The target is the lactose-specific EIIA component of the PTS system, from Bacillota.

Target sequence: MDTYPDMVSFSILKNARQAKDLAYKALKKAKDGELEEARRLLSISDAACSAAQQAETELLTFDMTGREHVREHSRDHLMSSILATELVHEMVEKYHSEND

Starting nanobody, numbered sequentially along the chain: EVQLVESGGGLVKPGGSLRLSCAASGFTFWFVRMAWFRQAPGKEREFVSAIKVSGSTKYVDSVKGRFTISRDNAKNSLYLQMNSLRAEDTAVYYCAARDRFSWSEDDVDYWGQGTLVTVSS

This is the structural model for those sequences.
Amino acid sequence: MDTYPDMVSFSILKNARQAKDLAYKALKKAKDGELEEARRLLSISDAACSAAQQAETELLTFDMTGREHVREHSRDHLMSSILATELVHEMVEKYHSEND
Amino acid sequence: EVQLVESGGGLVKPGGSLRLSCAASGFTFWFVRMAWFRQAPGKEREFVSAIKVSGSTKYVDSVKGRFTISRDNAKNSLYLQMNSLRAEDTAVYYCAARDRFSWSEDDVDYWGQGTLVTVSS
Repeated sequence: MDTYPDMVSFSILKNARQAKDLAYKALKKAKDGELEEARRLLSISDAACSAAQQAETELLTFDMTGREHVREHSRDHLMSSILATELVHEMVEKYHSEND
Repeated sequence: EVQLVESGGGLVKPGGSLRLSCAASGFTFWFVRMAWFRQAPGKEREFVSAIKVSGSTKYVDSVKGRFTISRDNAKNSLYLQMNSLRAEDTAVYYCAARDRFSWSEDDVDYWGQGTLVTVSS
């Protein structure tokens, strides 16, 4: 019965996916010239990244022997989402600069 | 509990070099944006350099070309290579970890204890 560490791992995956989805939506809005909406979506993406990072830090307190693949999977998704969010922030700033 | 422990500070002559280290624990180092700040006597703490999760770096203008920030994710360590040191670089140098919610360079969630760098003849 591996419910709590599995719940924490699921929380990481859910928040990481949400962050990535919001970052991609923000990029689409920026391409359409809707910079205020793009920034709003990125703010929500940042919150999801932070929630996932907090959950990942909590996961460090558990003995994950025999569950290394669960931890590794959730970390891979979180890293992907952090990098996507960082990239989209830079791209939105470039769209802002070019429109000025 | 998050801990950031700096080392490598000391006394050095102008034109000399030092390498600062910051050992991090209590979080997954790979996921966190890291930075160096410094505080000279009688002055406010100021931003020195940052490194993002992607490896992208930023420096305050006064240290560009002289200081190099880097990280070693396998060792959970952040570094600052300081070359061509000047008296004005004298300060306590702090390792910092930054919150993803903020894009401000001054928004820091965790601070180290600091390591003193003195540049003097």

All the structures and binding outcomes described here come from computation, and none has been measured in an experiment.

The first step is Trp103→Val in the nanobody's CDR3 loop, where the tryptophan rests against the target's His89. Predicted binding is essentially unchanged, and the starting design remains the best so far. The much shorter valine makes no lasting contact with the target, which suggests that the meeting of the tryptophan and histidine rings contributes little.

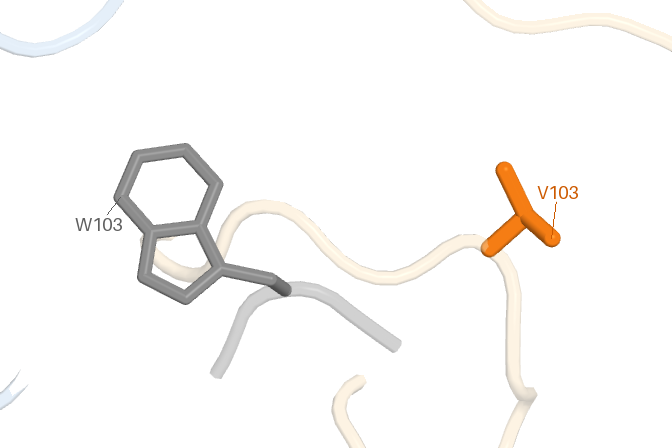
Trp103→Val, with the old binder overlaid on the new pose, the old side chain in gray and the new one in orange; target residues are blue in the close-ups, though none is near enough to appear here. Throughout, dashed lines are the polar contacts of just the one model drawn; the discussion ignores those that don't recur across predictions.

Next comes Phe27→Val in CDR1. This phenylalanine only grazes the target's Thr57 and Leu60. The variant is a poorer predicted binder, so Phe27 stays. With valine here, the nanobody cannot be placed on the target with confidence, an effect that such faint contacts do not explain. Phenylalanine at this position often packs into a nanobody's own fold, so it may be holding CDR1 in shape.

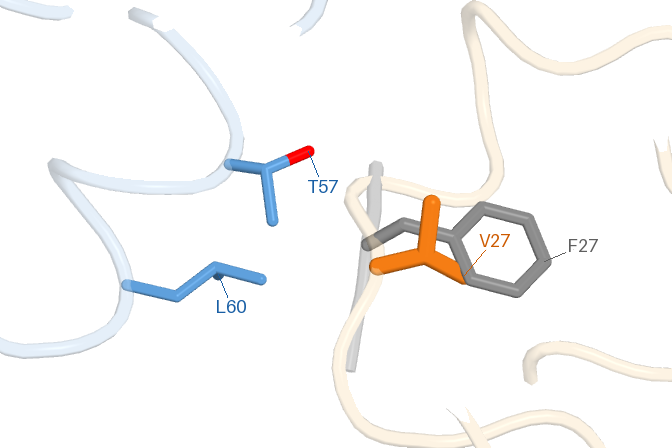
Phe27→Val, shown with the target's Thr57 and Leu60.

Phe101→Glu puts an acid in CDR3, in place of a ring that lies against the target's Asp46. Predicted binding stays about the same, and the mutation is not kept. The glutamate touches the target's His89 and sits near the like charge of its Glu86. Elsewhere, the binder's Arg33 gains a salt bridge to Glu86, its Asp99 gains a hydrogen bond to the target's Ser50, and its Trp103 leaves His89. These gains and costs may roughly cancel.

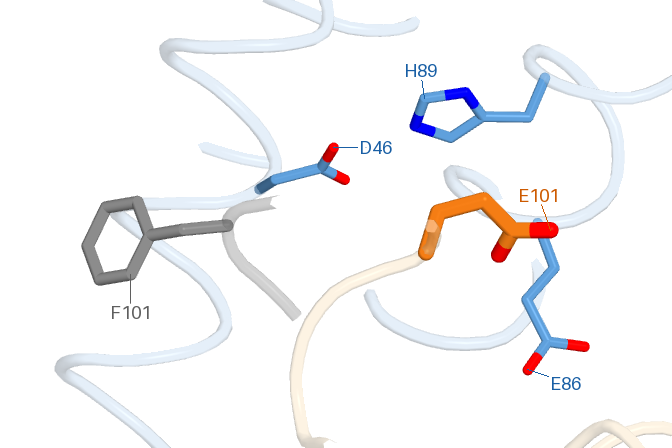
Phe101→Glu with the target's Asp46, Glu86 and His89, the old binder overlaid on the new pose.

In CDR2, the next step is Val53→Tyr. The valine nestles among the target's Met79, Ile82, Leu83 and Glu86, and makes a backbone hydrogen bond to Glu86. Predicted binding is weaker, and valine is retained. No reliable pose emerges for the variant, so its contacts cannot be read. A likely explanation is that this largely hydrophobic stretch of helix has room for a compact side chain but not for a long ring with a polar tip.

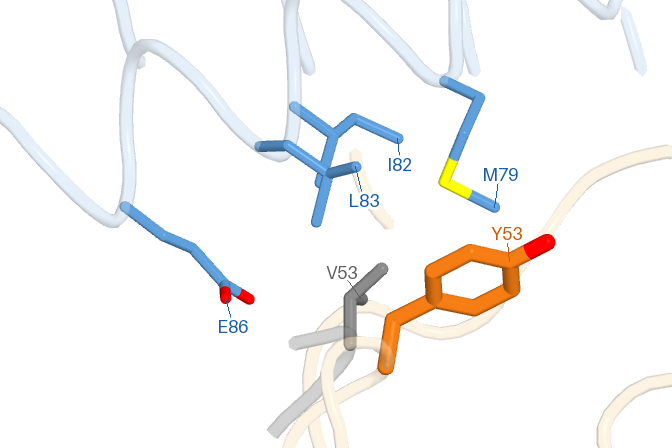
Val53→Tyr, with the variant overlaid on the earlier design's pose beside the target's Met79, Ile82, Leu83 and Glu86.

Phe31→Leu changes a CDR1 residue that contacts the target's Glu56, Arg75, Leu78, Met79 and Ile82, with a backbone hydrogen bond to Gln53. The modelled interface improves, making this the best design so far. Leucine keeps the hydrogen bond and the contacts with Glu56, Met79 and Ile82, while the binder's Asp99 now settles against the target's Ser50 and Gln53. A smaller, still hydrophobic side chain may fit better between the target's helices and let CDR3 sit closer.

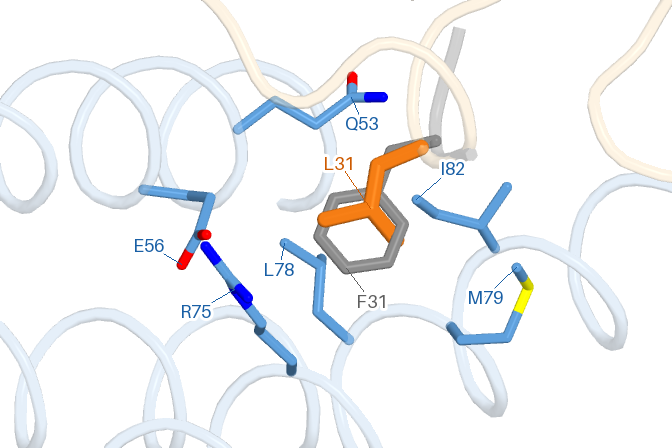
Phe31→Leu among the target's Gln53, Glu56, Arg75, Leu78, Met79 and Ile82.

The same position changes again with Leu31→His, replacing the leucine that leans on the target's Glu56, Met79 and Ile82. This variant is expected to be a weaker binder, so Leu31 is carried forward. The histidine version has no dependable modelled position on the target. Its polar ring is probably a poor partner for methionine and isoleucine, since burying it would take its nitrogens away from water with little in return.

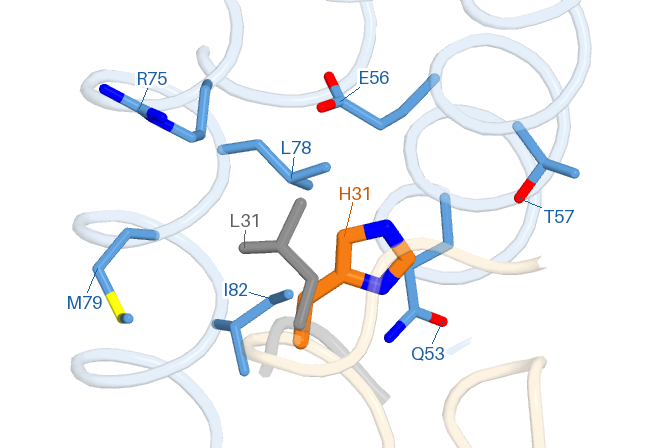
Leu31→His, shown with the target's Gln53, Glu56, Thr57, Arg75, Leu78, Met79 and Ile82.

The next mutation is Lys52→Leu in CDR2. The lysine lies along the target's Glu86 and forms a salt bridge with its Glu90. Predicted binding is much stronger, and the variant becomes the best design so far.

Leucine still touches Glu86, and the binder's Lys58 takes over the salt bridge to Glu90. The target's Asp46 also gains a salt bridge from the binder's Arg33 and a backbone hydrogen bond with its Phe101. One reading is that position 52 is better suited to packing than to carrying a charge. Leucine covers the surface without the cost of partly burying a flexible, charged side chain, and Glu90 still has a partner.

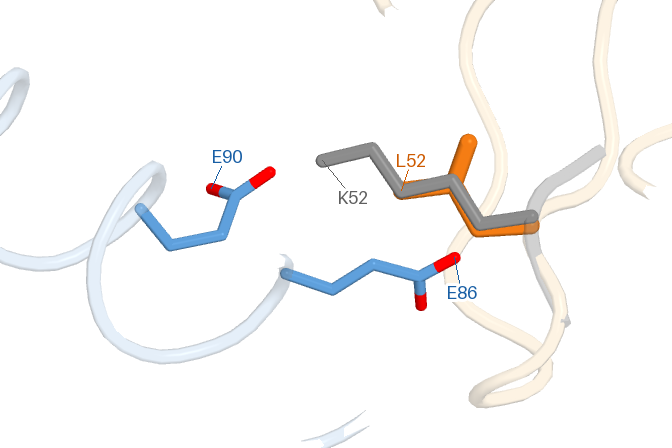
Lys52→Leu beside the target's Glu86 and Glu90.

Asp99→Phe alters a CDR3 residue that hydrogen-bonds to the target's Ser50 and sits against both Ser50 and Gln53. Predicted binding is improved, and the mutation joins Leu31 and Leu52 in the best design so far. The ring spreads over the target's Ser50, Gln53 and Gln54, and the binder's Arg100 reaches the target's Ala47. In exchange, the binder's Arg33 loses its salt bridge to Asp46, and its Phe101 stops packing against the target's Asp46 and Thr85. The benefit could come from adding the ring or from removing a charge pressed against neutral residues; this step alone cannot separate the two.

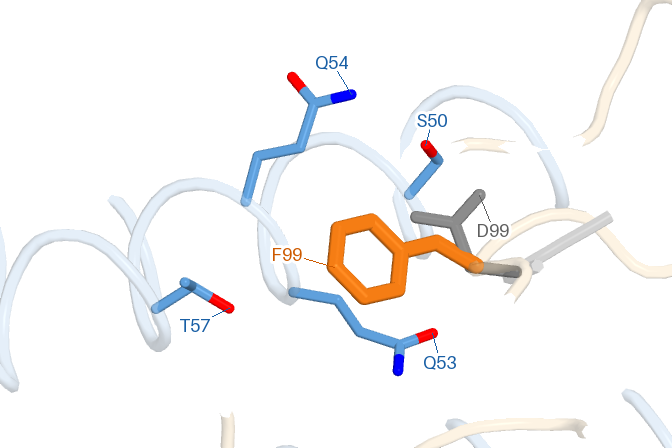
Asp99→Phe with the target's Ser50, Gln53, Gln54 and Thr57.

Back in CDR1, Trp30→Ser replaces a large ring that rests on the target's Arg75 and Met79. The modelled interface is about as good as before, and the best design so far keeps its tryptophan. Serine only brushes Met79, but the binder's Thr28 now contacts Arg75 and its Val53 contacts the target's Leu83. Either the tryptophan adds little, or these small adjustments make up for its absence.

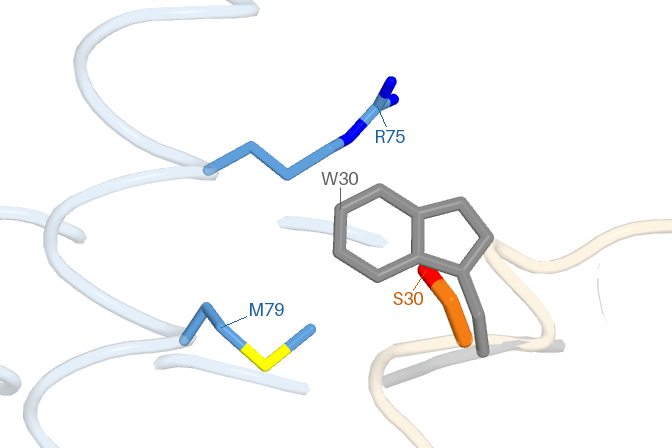
Trp30→Ser next to the target's Arg75 and Met79.

Ser102→Tyr follows, at a CDR3 position with only a glancing contact to the target's Asp46. There is no real change in predicted binding, so serine stays. Tyrosine likewise only skims Asp46, although the binder's Arg100 picks up a contact with the target's Ser50. The position seems to lie at the edge of the interface, where extra bulk finds little to hold.

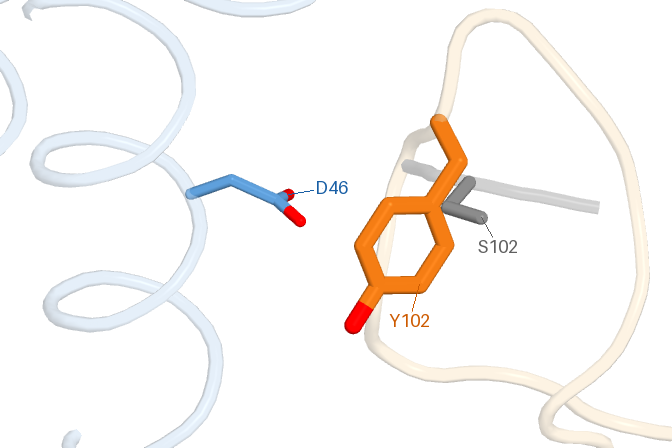
Ser102→Tyr near the target's Asp46.

Leu31→Phe returns the starting residue to CDR1, now in the company of Leu52 and Phe99. In this design the leucine touches the target's Glu56, Leu78, Met79 and Ile82 and has its backbone hydrogen bond to Gln53. The modelled interface deteriorates, and Leu31 is kept.

Phenylalanine makes all the same contacts and adds the target's Arg75. Meanwhile the binder's Trp30 loses Arg75 and its Arg33 stops packing against the target's Glu86, though its Leu52 gains the target's Glu90. Leucine is thus favored in both backgrounds, perhaps because the larger ring nudges its neighbors out of place. Touching more of the target does not necessarily mean fitting it better.

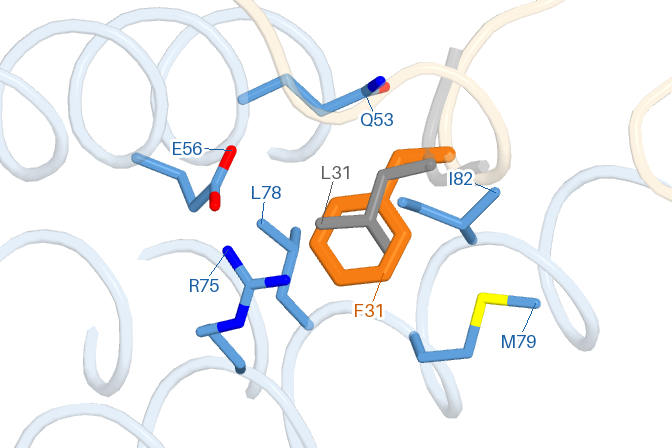
Leu31→Phe among the target's Gln53, Glu56, Arg75, Leu78, Met79 and Ile82.

With Phe99→Ser, a small polar residue replaces the CDR3 ring that covers the target's Ser50, Gln53 and Gln54. Predicted binding is about the same, and Phe99 remains in the best design so far. Serine hydrogen-bonds to Ser50 and lies against Ser50 and Gln53. The binder's Arg33 recovers its salt bridge to the target's Asp46, and its Phe101 again packs against Asp46 and Thr85. Since serine does about as well as phenylalanine, the earlier gain at this position probably owes more to losing aspartate's negative charge than to acquiring a ring.

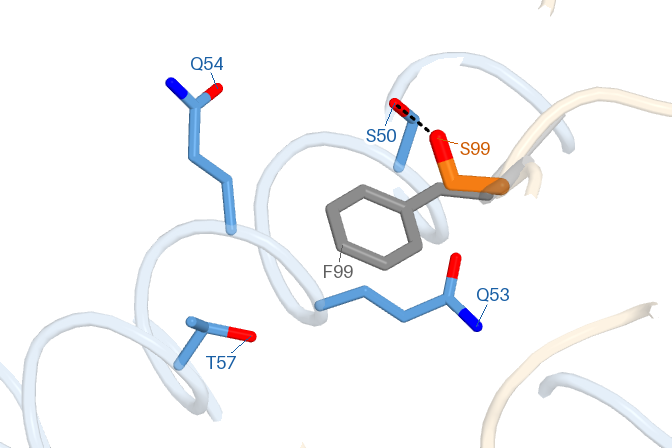
Phe99→Ser with the target's Ser50, Gln53, Gln54 and Thr57.

The next step, Trp30→Phe, puts a smaller aromatic where the tryptophan meets the target's Arg75 and Met79. The variant is neither a better nor a poorer predicted binder, and it is not carried forward. Phenylalanine makes only slight contact with Met79. With tryptophan, serine and phenylalanine all faring alike, the side chain at position 30 appears to matter little.

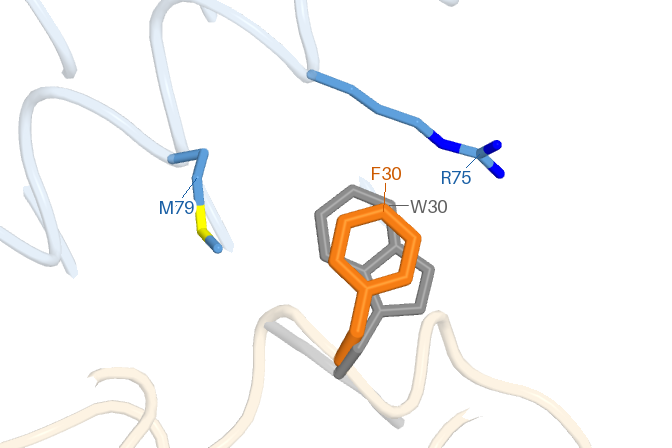
Trp30→Phe next to the target's Arg75 and Met79.

Ser54→Phe changes a CDR2 residue that hydrogen-bonds to the target's Glu86 through both backbone and side chain. Predicted binding is reduced, so Ser54 stays. Phenylalanine keeps the backbone bond and reaches the target's Leu83, but it has no hydroxyl to offer Glu86. The binder's Leu31 also loses touch with the target's Glu56, and its Val53 with the target's Met79. The likely cost is the missing hydrogen bond, together with bulk that disturbs packing elsewhere.

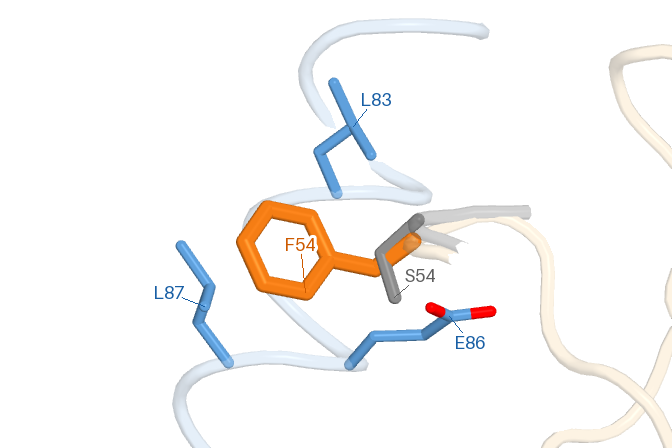
Ser54→Phe beside the target's Leu83, Glu86 and Leu87.

At the base of CDR3, Arg98→Met replaces a residue that has no consistent contact with the target. The variant is expected to be a stronger binder and becomes the best design so far. Methionine has no consistent contact either, and the visible change is a new salt bridge between the binder's Lys58 and the target's Glu93. Contacts at position 98 therefore do not explain the result, which may reflect an indirect effect on the shape of the loop.

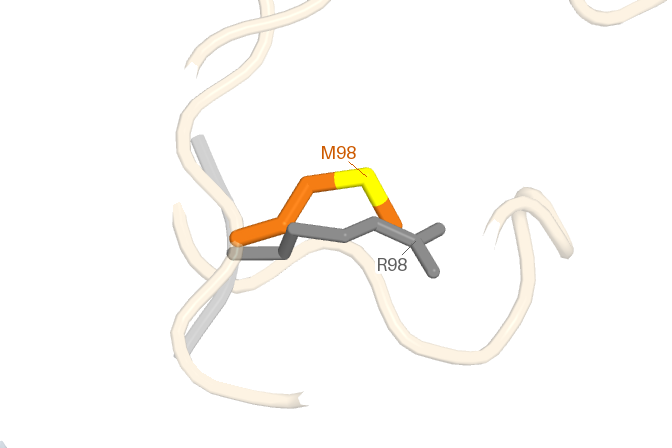
Arg98→Met, with no target residue near enough to be drawn.

Ser54→Asn swaps the hydroxyl that bonds to the target's Glu86 for an amide. Predicted binding is effectively unchanged, and serine is retained. Asparagine preserves the backbone and side-chain hydrogen bonds to Glu86, while the binder's Leu31 loses a contact with the target's Arg75. Set beside the phenylalanine result, this suggests that position 54 suits a small side chain able to donate a hydrogen bond.

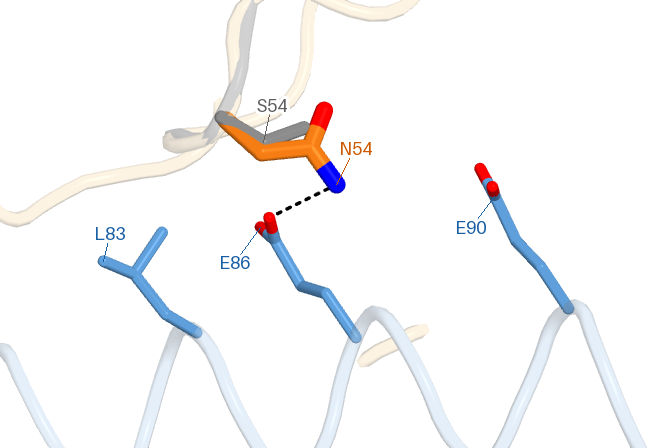
Ser54→Asn beside the target's Leu83, Glu86 and Glu90.

The best design overall carries Phe31→Leu, Lys52→Leu, Arg98→Met and Asp99→Phe. It is a far better predicted binder than the starting nanobody, and its interface is modelled with confidence.

Final sequence: EVQLVESGGGLVKPGGSLRLSCAASGFTFWLVRMAWFRQAPGKEREFVSAILVSGSTKYVDSVKGRFTISRDNAKNSLYLQMNSLRAEDTAVYYCAAMFRFSWSEDDVDYWGQGTLVTVSS

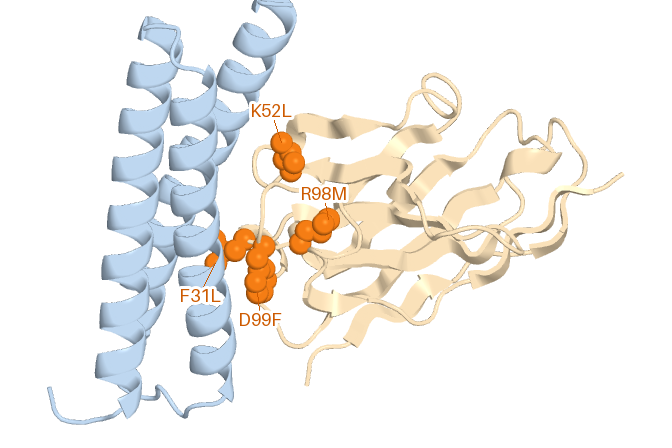
The whole final complex, with the target in pale blue, the binder in pale orange and the side chains that differ from the start as orange spheres.

Against this target, the predictions favor compact hydrophobic side chains on the helical patch formed by Met79, Ile82 and Leu83. The binder covers it with Leu31 and Val53, and predicted binding is weaker with phenylalanine or histidine at 31 or with tyrosine at 53.

Further along, the target presents an acidic run of Glu86, Glu90 and Glu93. In the final model, the binder's Arg33 and Lys58 meet it with salt bridges, and its Ser54 and Ser56 with hydrogen bonds. Of these, only position 54 is varied, and it favors a small donor such as serine or asparagine over phenylalanine. Positive charge is not preferred everywhere near these acids: at binder position 52, leucine in place of lysine gives the largest predicted gain of any step.

In the binder's CDR3, the predictions favor an uncharged residue over aspartate at 99, facing the target's Ser50 and Gln53, and methionine over arginine at 98. Binder positions 30, 101, 102 and 103 tolerate the substitutions tried. Little contact is no guarantee of such tolerance, however, and the predictions favor keeping the binder's Phe27 even though it hardly reaches the target.